The starting design is a nanobody modelled against a putative acyl-CoA thioester hydrolase from the Terrabacteria group. It sits along one of the target's strands, making contact through all three CDR loops and part of its framework. Every structure and binding effect described here is computed, and none has been measured.

Target sequence: MKETRTVHLVRPGDCNHYGSLFGGTAMAWMDEAAFVAATRHARAKVVTVHADAMDFRHPVPQGSIVELVASVKAVGRSSMRLEVEMWVEPLEREERTLACRAGFVMVAVGADGRPVPNQ

Starting nanobody: QVQLQESGGGLVQPGGSLRLSCAASGFTFSRNAMYWVRQAPEKGLEWVSTIIPFGRTIYYKDSVKGRFTVSRDNAKNTLYLQMNSLKPEDAAQYYCATRLPEDVDLTEYRGQGTQVTVSS

A model of the two together, with the target as the first chain:
Amino acid sequence: MKETRTVHLVRPGDCNHYGSLFGGTAMAWMDEAAFVAATRHARAKVVTVHADAMDFRHPVPQGSIVELVASVKAVGRSSMRLEVEMWVEPLEREERTLACRAGFVMVAVGADGRPVPNQ
Amino acid sequence: QVQLQESGGGLVQPGGSLRLSCAASGFTFSRNAMYWVRQAPEKGLEWVSTIIPFGRTIYYKDSVKGRFTVSRDNAKNTLYLQMNSLKPEDAAQYYCATRLPEDVDLTEYRGQGTQVTVSS
């Protein structure tokens, strides 16, 4: 089972006025990692059909290094269940904390948008 | 109980615009992808566009790119399709839809649809 990893620097444009990563941006980064992992599995067009509730455990400060770790946990005919973890590393310390873990359901689709086998 | 109710269809001239709405209830709207499909007379269902959870990525059928814009308002549980520069080939019954992983596989839910007619 392959893990897919994506990395982002938390920049001023990603943050609210208090210097913390917008929740919407964090969710989008989680979805991106799921998309890449599902694409690598299916080698087809994939779309997100469902995401679990995402509870971000701590504010993520500007300047943090964010790593998304996505892996395929279960495979149906067209569907794939993925888990994505968001890990946060502050600039000043070599320390990683888990900020969010959530499940995604991705579906392989054809040009007509209908589900197709994911292999 | 999943419910999807489309509205906003009507008669327009070629080149005109319409905005379709889809009111959703019975599931967690913000965590699920929504899509538009359409059906013209004597044709099968044709996918039009998909918007994923969180609105980050939007997919369009090639023939509608640049003319149609899908969007969602998670606070109102409402999906939208802004259709500009309408052509006769866009005339169809338009449905909003979702797929939910609550059953053994994914179950598709569609509304009753709203009619878009394009004529000179």

Residues are numbered sequentially along each chain, without an antibody scheme. In the binder's CDR1, Arg31 and Ala33 form backbone hydrogen bonds with target Ala51 and Val49, while Asn32 bonds to target His50. In CDR2, Ile52 and Pro53 rest on target Thr48, Phe54 reaches target Met27, Ala51 and Met54, and Tyr59 lies against target Lys45 and Val47. CDR3 adds Arg99, Pro101 and Leu106, and framework residues Leu45 and Trp47 meet the target loop from Asp112 to Arg114. Each candidate is made from the incumbent, the best design so far, and compared with it.

What happens when the binder's Pro53 changes to Ser, in CDR2? The substitution is expected to hurt. Proline rests against target Thr48 and restricts its own backbone, so a flexible, polar serine may loosen the loop. The candidate cannot be placed reliably on the target, leaving its contacts unknown.

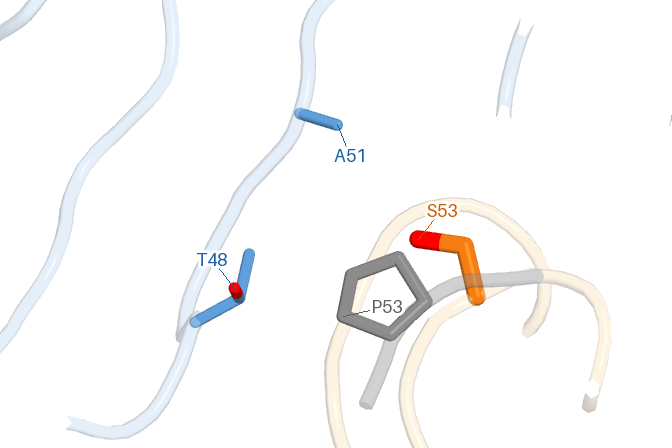
Pro53 to Ser near target Thr48 and Ala51, with the old side chain gray, the new one orange and target residues blue. Dashes in these pictures mark polar contacts in a single prediction; the text counts only contacts that most of the models share.

How do Ile52 to Leu and Phe54 to Ser fare together in CDR2? The modelled interface deteriorates, and no dependable pose emerges. Leucine changes the branching of a side chain that touched target Thr48, while serine removes the ring that met target Met27, Ala51 and Met54. Lost hydrophobic contact is a plausible cause, but neither substitution can be blamed alone.

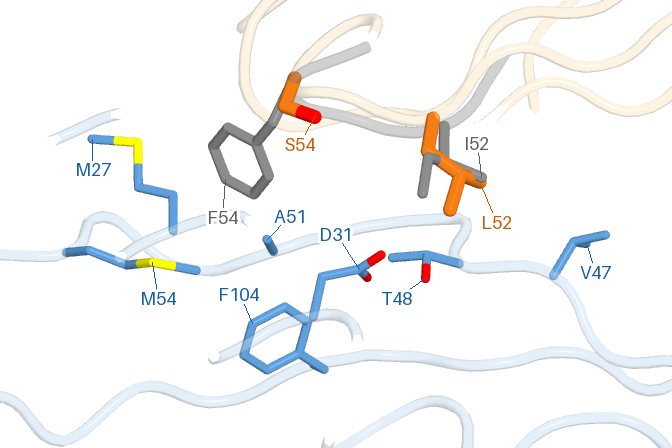
Ile52 to Leu and Phe54 to Ser, laid onto the earlier pose, with target Met27, Val47, Thr48, Met54 and Phe104 among the residues drawn.

What does Arg31 to Lys do in CDR1? It is expected to hurt, despite keeping the positive charge. Besides its backbone bond, arginine lies along target Ala51, Asp52 and Ala53. Its broad, flat tip may cover that stretch better than lysine can, although the candidate's placement is too uncertain to tell.

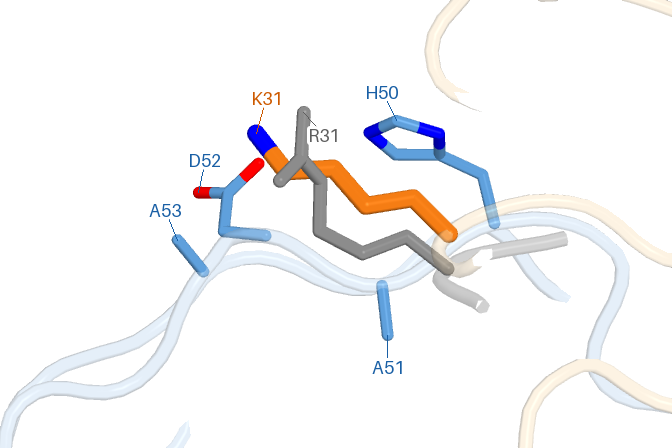
Arg31 to Lys beside target His50, Ala51, Asp52 and Ala53.

How does the design respond to Pro101 to Arg in CDR3? Its modelled interface deteriorates. The compact proline fits against target His50 and Val105, whereas the arginine candidate has no trustworthy pose. Giving up the ring may disturb both the local fit and the shape of the loop.

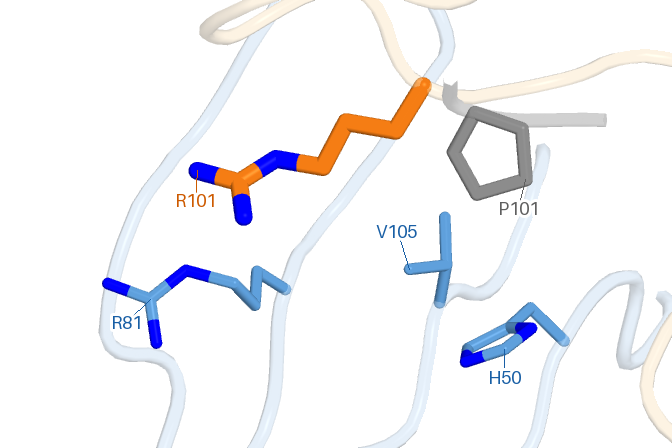
Pro101 to Arg with target His50, Arg81 and Val105.

What follows from Asn32 to Met in CDR1? This substitution is expected to hurt. Asparagine both touches target His50 and hydrogen-bonds to it, and methionine has no amide to reproduce that bond. This is a reasonable explanation, but the model does not settle where the candidate sits.

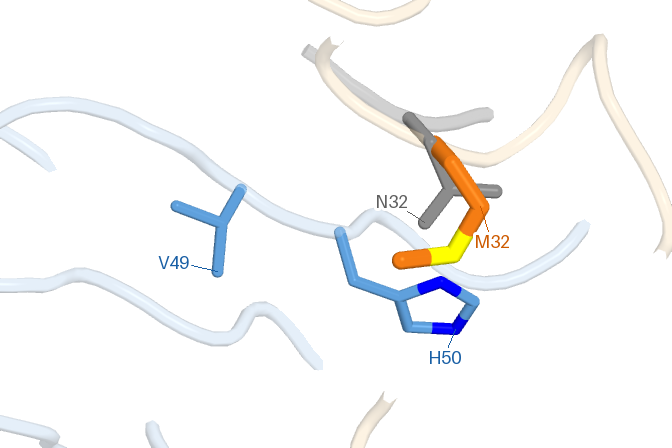
Asn32 to Met next to target Val49 and His50.

Does Pro53 to Gly in CDR2 make a difference? The modelled interface deteriorates, with the binder's position left in doubt. Glycine removes the side chain that met target Thr48 and frees the backbone. As with serine, the result suggests a role for proline's rigidity.

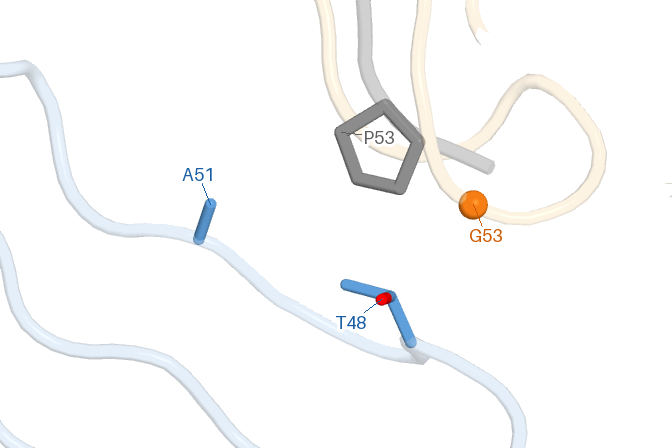
Pro53 to Gly near target Thr48 and Ala51.

And what of Pro53 to Tyr? It too is expected to hurt, and no reliable pose shows what replaces the contact with target Thr48. Since small and large replacements both fall short, proline's particular shape probably matters more than size alone. The starting design remains the incumbent.

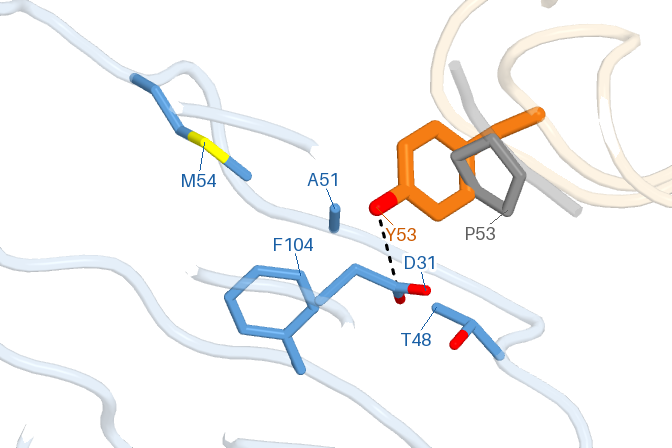
Pro53 to Tyr among target Asp31, Thr48, Ala51, Met54 and Phe104.

Where does Ile52 to Thr in CDR2 lead? The modelled interface improves, and this candidate becomes the incumbent. Isoleucine pressed against target Thr48, while threonine only grazes target Val47 and Thr48. Elsewhere, binder Pro53 gains contact with target His50, and binder Asp105 bonds to the backbone of target Arg77. Threonine keeps isoleucine's branching in a smaller, more polar form, which may let the surrounding loops settle more comfortably.

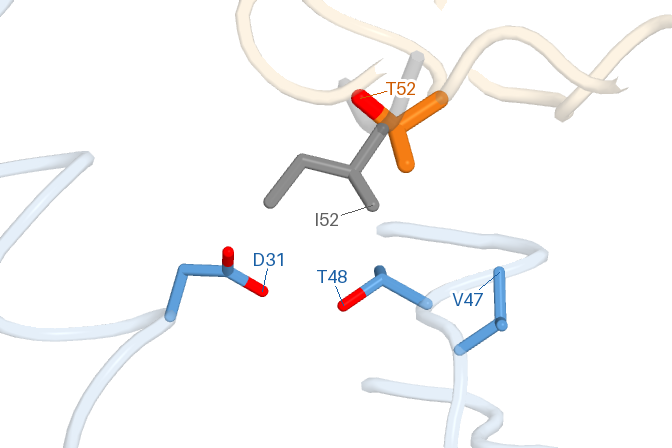
Ile52 to Thr with target Asp31, Val47 and Thr48.

What is the effect of Asp103 to Gly in CDR3? It is expected to help and is carried forward. Neither residue keeps a steady hold on the target, and the bond from binder Asp105 to target Arg77 disappears, so the contacts do not explain the gain. Glycine may ease a turn in the loop, or removing the charge may be useful.

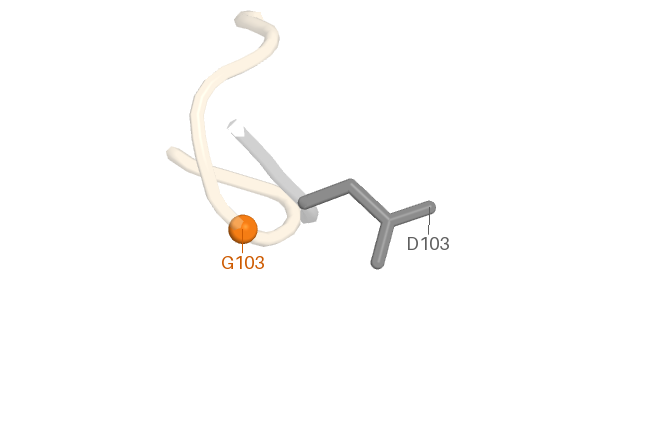
Asp103 to Gly, with no target residue close enough to be drawn.

How does Pro53 to Glu fare in this incumbent's CDR2? The modelled interface deteriorates sharply. Proline now touches both Thr48 and His50 of the target, and the glutamate candidate cannot be positioned with confidence. It presumably pays for losing the ring, as the other replacements do, and may also pay for bringing a negative charge near target Asp31.

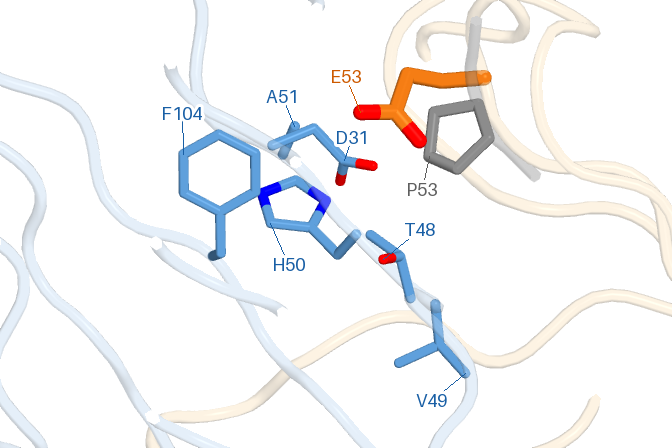
Pro53 to Glu among target Asp31, Thr48, Val49, His50, Ala51 and Phe104.

What comes of Asp105 to Glu in CDR3? The substitution is expected to help, and it joins the incumbent. Aspartate only brushes target Arg77 and Ser79, and glutamate makes no persistent contact in this candidate. The same charge now sits on a longer side chain, but the contacts offer no clear reason for the improvement.

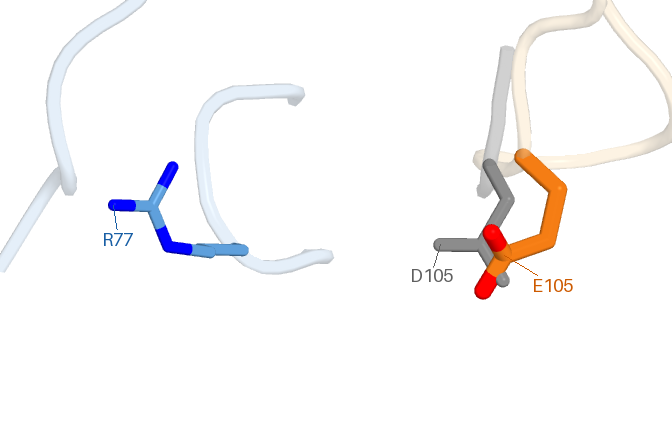
Asp105 to Glu near target Arg77.

What happens when Tyr59 to Asp in CDR2 is combined with Leu106 to Val in CDR3? The modelled interface improves greatly, and both substitutions are kept. Where tyrosine lay against target Lys45 and Val47, aspartate forms a salt bridge with that lysine. At binder position 106, leucine's contact with target Val49 gives way to valine's with target Val107.

The rest of the binder adjusts too. Its Arg31 trades a hydrogen bond with target His50 for one to the backbone of target Ala51, its Asn32 gains packing against target His50, and its Phe54 reaches target Phe104. Binder Pro53 and Arg56 lose packing against target His50 and Ala28, respectively. The new charge pair is an attractive explanation, but the shares of the two substitutions cannot be separated here.

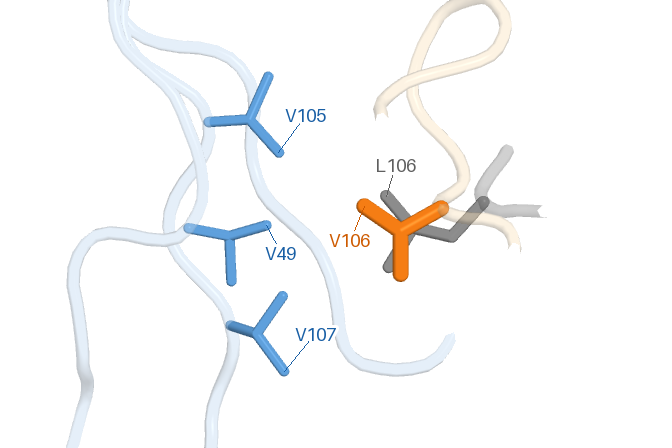
Leu106 to Val with target Val49, Val105 and Val107.

How does Asp59 to Trp in CDR2 compare? It is expected to hurt badly. Tryptophan lies against target Lys45 and Val47, much as tyrosine did, and the salt bridge is gone. Among other shifts, binder Arg56 loses its salt bridge with target Asp31 and its bond to the backbone of target Ala28. This suggests that charge pairing suits the position better than aromatic bulk, and Asp59 stays.

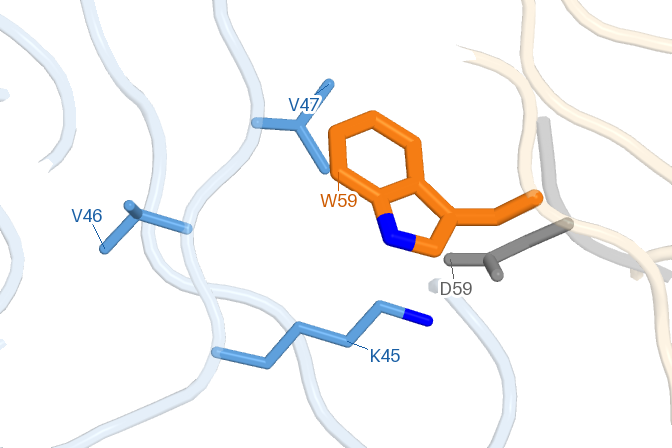
Asp59 to Trp beside target Lys45, Val46 and Val47.

What does Phe54 to His do in CDR2? The modelled interface deteriorates severely. Phenylalanine nestles among target Met27, Asp31, Ala51, Met54 and Phe104, while histidine holds no lasting contact. Binder Arg31 also loses its packing against target Ala51 and Asp52 and shifts toward target His50. The mostly nonpolar patch appears to need a hydrophobic ring, a reading consistent with the earlier candidate carrying serine here.

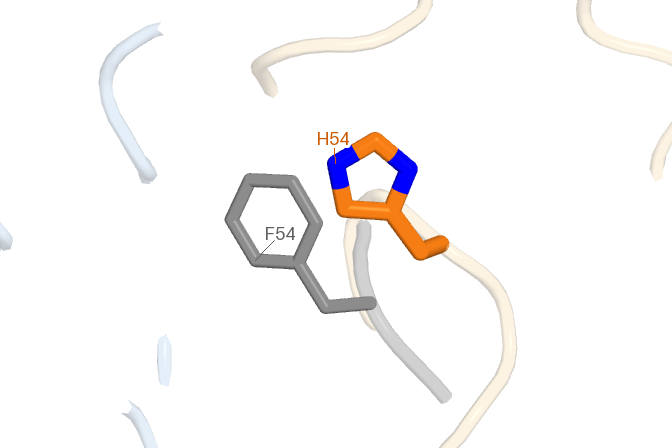
Phe54 to His, with the old binder laid onto the new pose and no target residue near enough to be drawn.

Where does Pro101 to Gln in CDR3 leave the design? The substitution is expected to hurt considerably. Glutamine keeps proline's contact with target Val105 but not with target His50. In CDR2, binder Phe54 loses target Phe104 and binder Arg56 loses its bond to target Ala28, so a longer, more flexible residue here may alter how the whole binder sits.

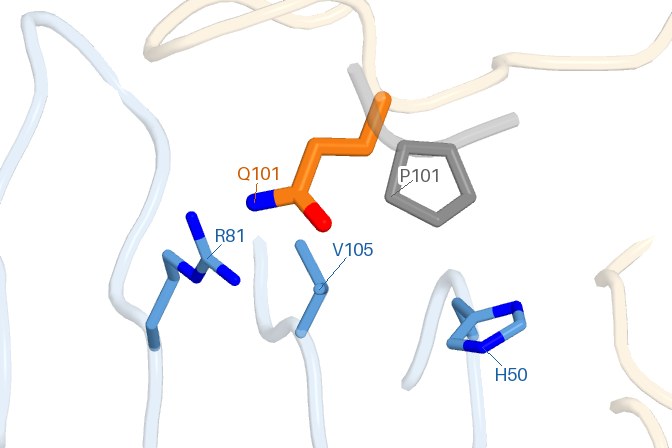
Pro101 to Gln with target His50, Arg81 and Val105.

What about Asn32 to Arg in CDR1 together with Pro101 to Leu in CDR3? The modelled interface deteriorates by a wide margin. Arginine still touches target His50 but lacks asparagine's hydrogen bond. Leucine leaves that histidine and lies against target Ser79, Arg81 and Val105. Binder Val104 loses target Ala74 and Val75, and binder Arg99 exchanges contact with target Pro115 for a bond to the backbone of target Gly113. Both substitutions reduce engagement with the histidine, and either or both could be responsible.

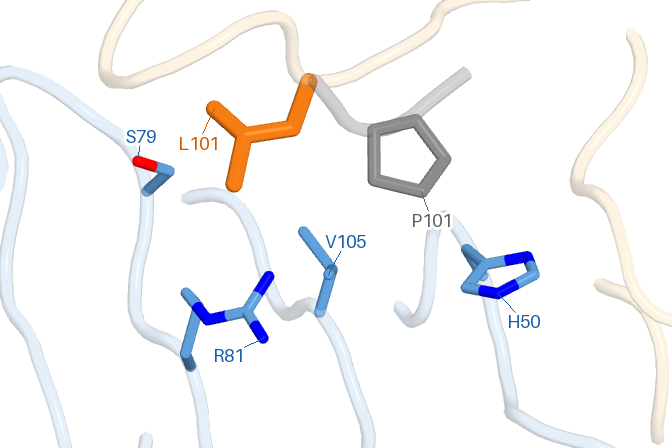
Pro101 to Leu among target His50, Ser79, Arg81 and Val105.

How does Arg99 to Pro in CDR3 turn out? Predicted binding is essentially unchanged, so the incumbent keeps arginine. Contact at this position moves from target Pro115 to target Val49, while binder Val104 gains target Met80 and binder Glu105 loses target Gly76. These gains and losses may roughly cancel.

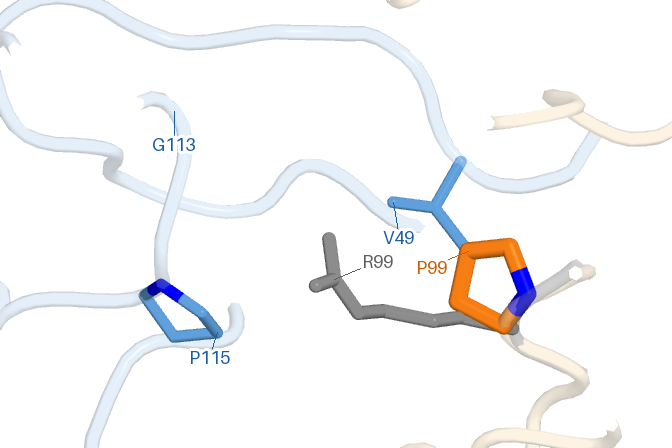
Arg99 to Pro with target Val49, Gly113 and Pro115.

What does Pro101 to Asn bring to CDR3? It is expected to hurt and is not kept. Asparagine preserves the contacts with target His50 and Val105, yet binder Glu105 loses its packing against target Gly76 and its hydrogen bonds to target Arg77 and Ser79. Proline probably helps shape the loop beyond its own contacts, which would fit every replacement tried here.

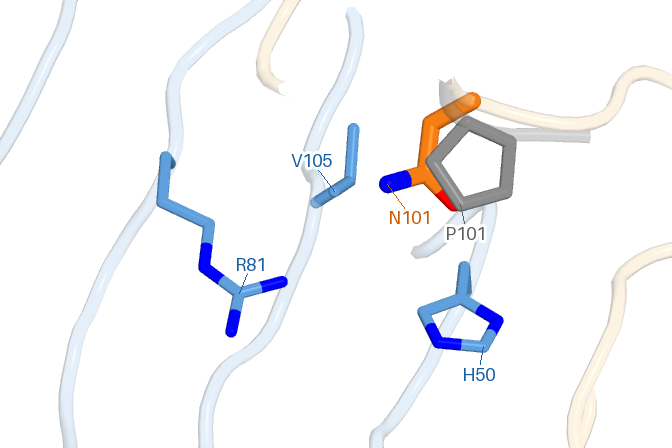
Pro101 to Asn beside target His50, Arg81 and Val105.

The best design overall carries Ile52 to Thr, Tyr59 to Asp, Asp103 to Gly, Asp105 to Glu and Leu106 to Val. Its interface is modelled with confidence, and it is predicted to bind far better than the start.

Final nanobody: QVQLQESGGGLVQPGGSLRLSCAASGFTFSRNAMYWVRQAPEKGLEWVSTITPFGRTIDYKDSVKGRFTVSRDNAKNTLYLQMNSLKPEDAAQYYCATRLPEGVEVTEYRGQGTQVTVSS

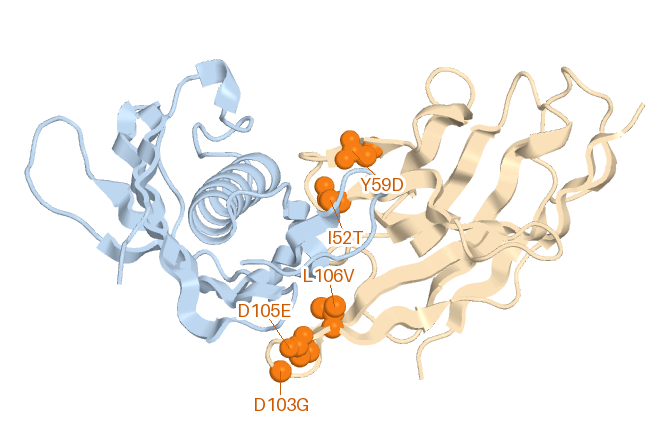
The whole final complex, with the target pale blue, the binder pale orange and side chains that differ from the start shown as orange spheres.

Against this target, the predictions favor a binder whose CDR1 backbone pairs with the strand at target Val49 and Ala51, with Arg31 lying along the surface and Asn32 offering an amide to target His50. In CDR2, they favor the hydrophobic ring of Phe54 against target Met27, Met54 and Phe104, and the small Thr52 over isoleucine. Complementary charges accompany that ring: binder Asp59 pairs with target Lys45, and binder Arg56, itself never varied, with target Asp31.

In CDR3, the preferred design has glycine at 103, Val104 against target Ala74 to Gly76, Glu105 bonding to target Arg77 and Ser79, and a compact Val106 against target Val107, though that substitution is never assessed alone. Binder position 99 accepts arginine or proline about equally. The predictions argue against lysine at binder position 31, giving up the amide at 32, a polar residue at 54 or a bulky aromatic at 59. Most consistently, they favor keeping binder Pro53 and Pro101, whose rings touch the target and probably hold their loops in shape.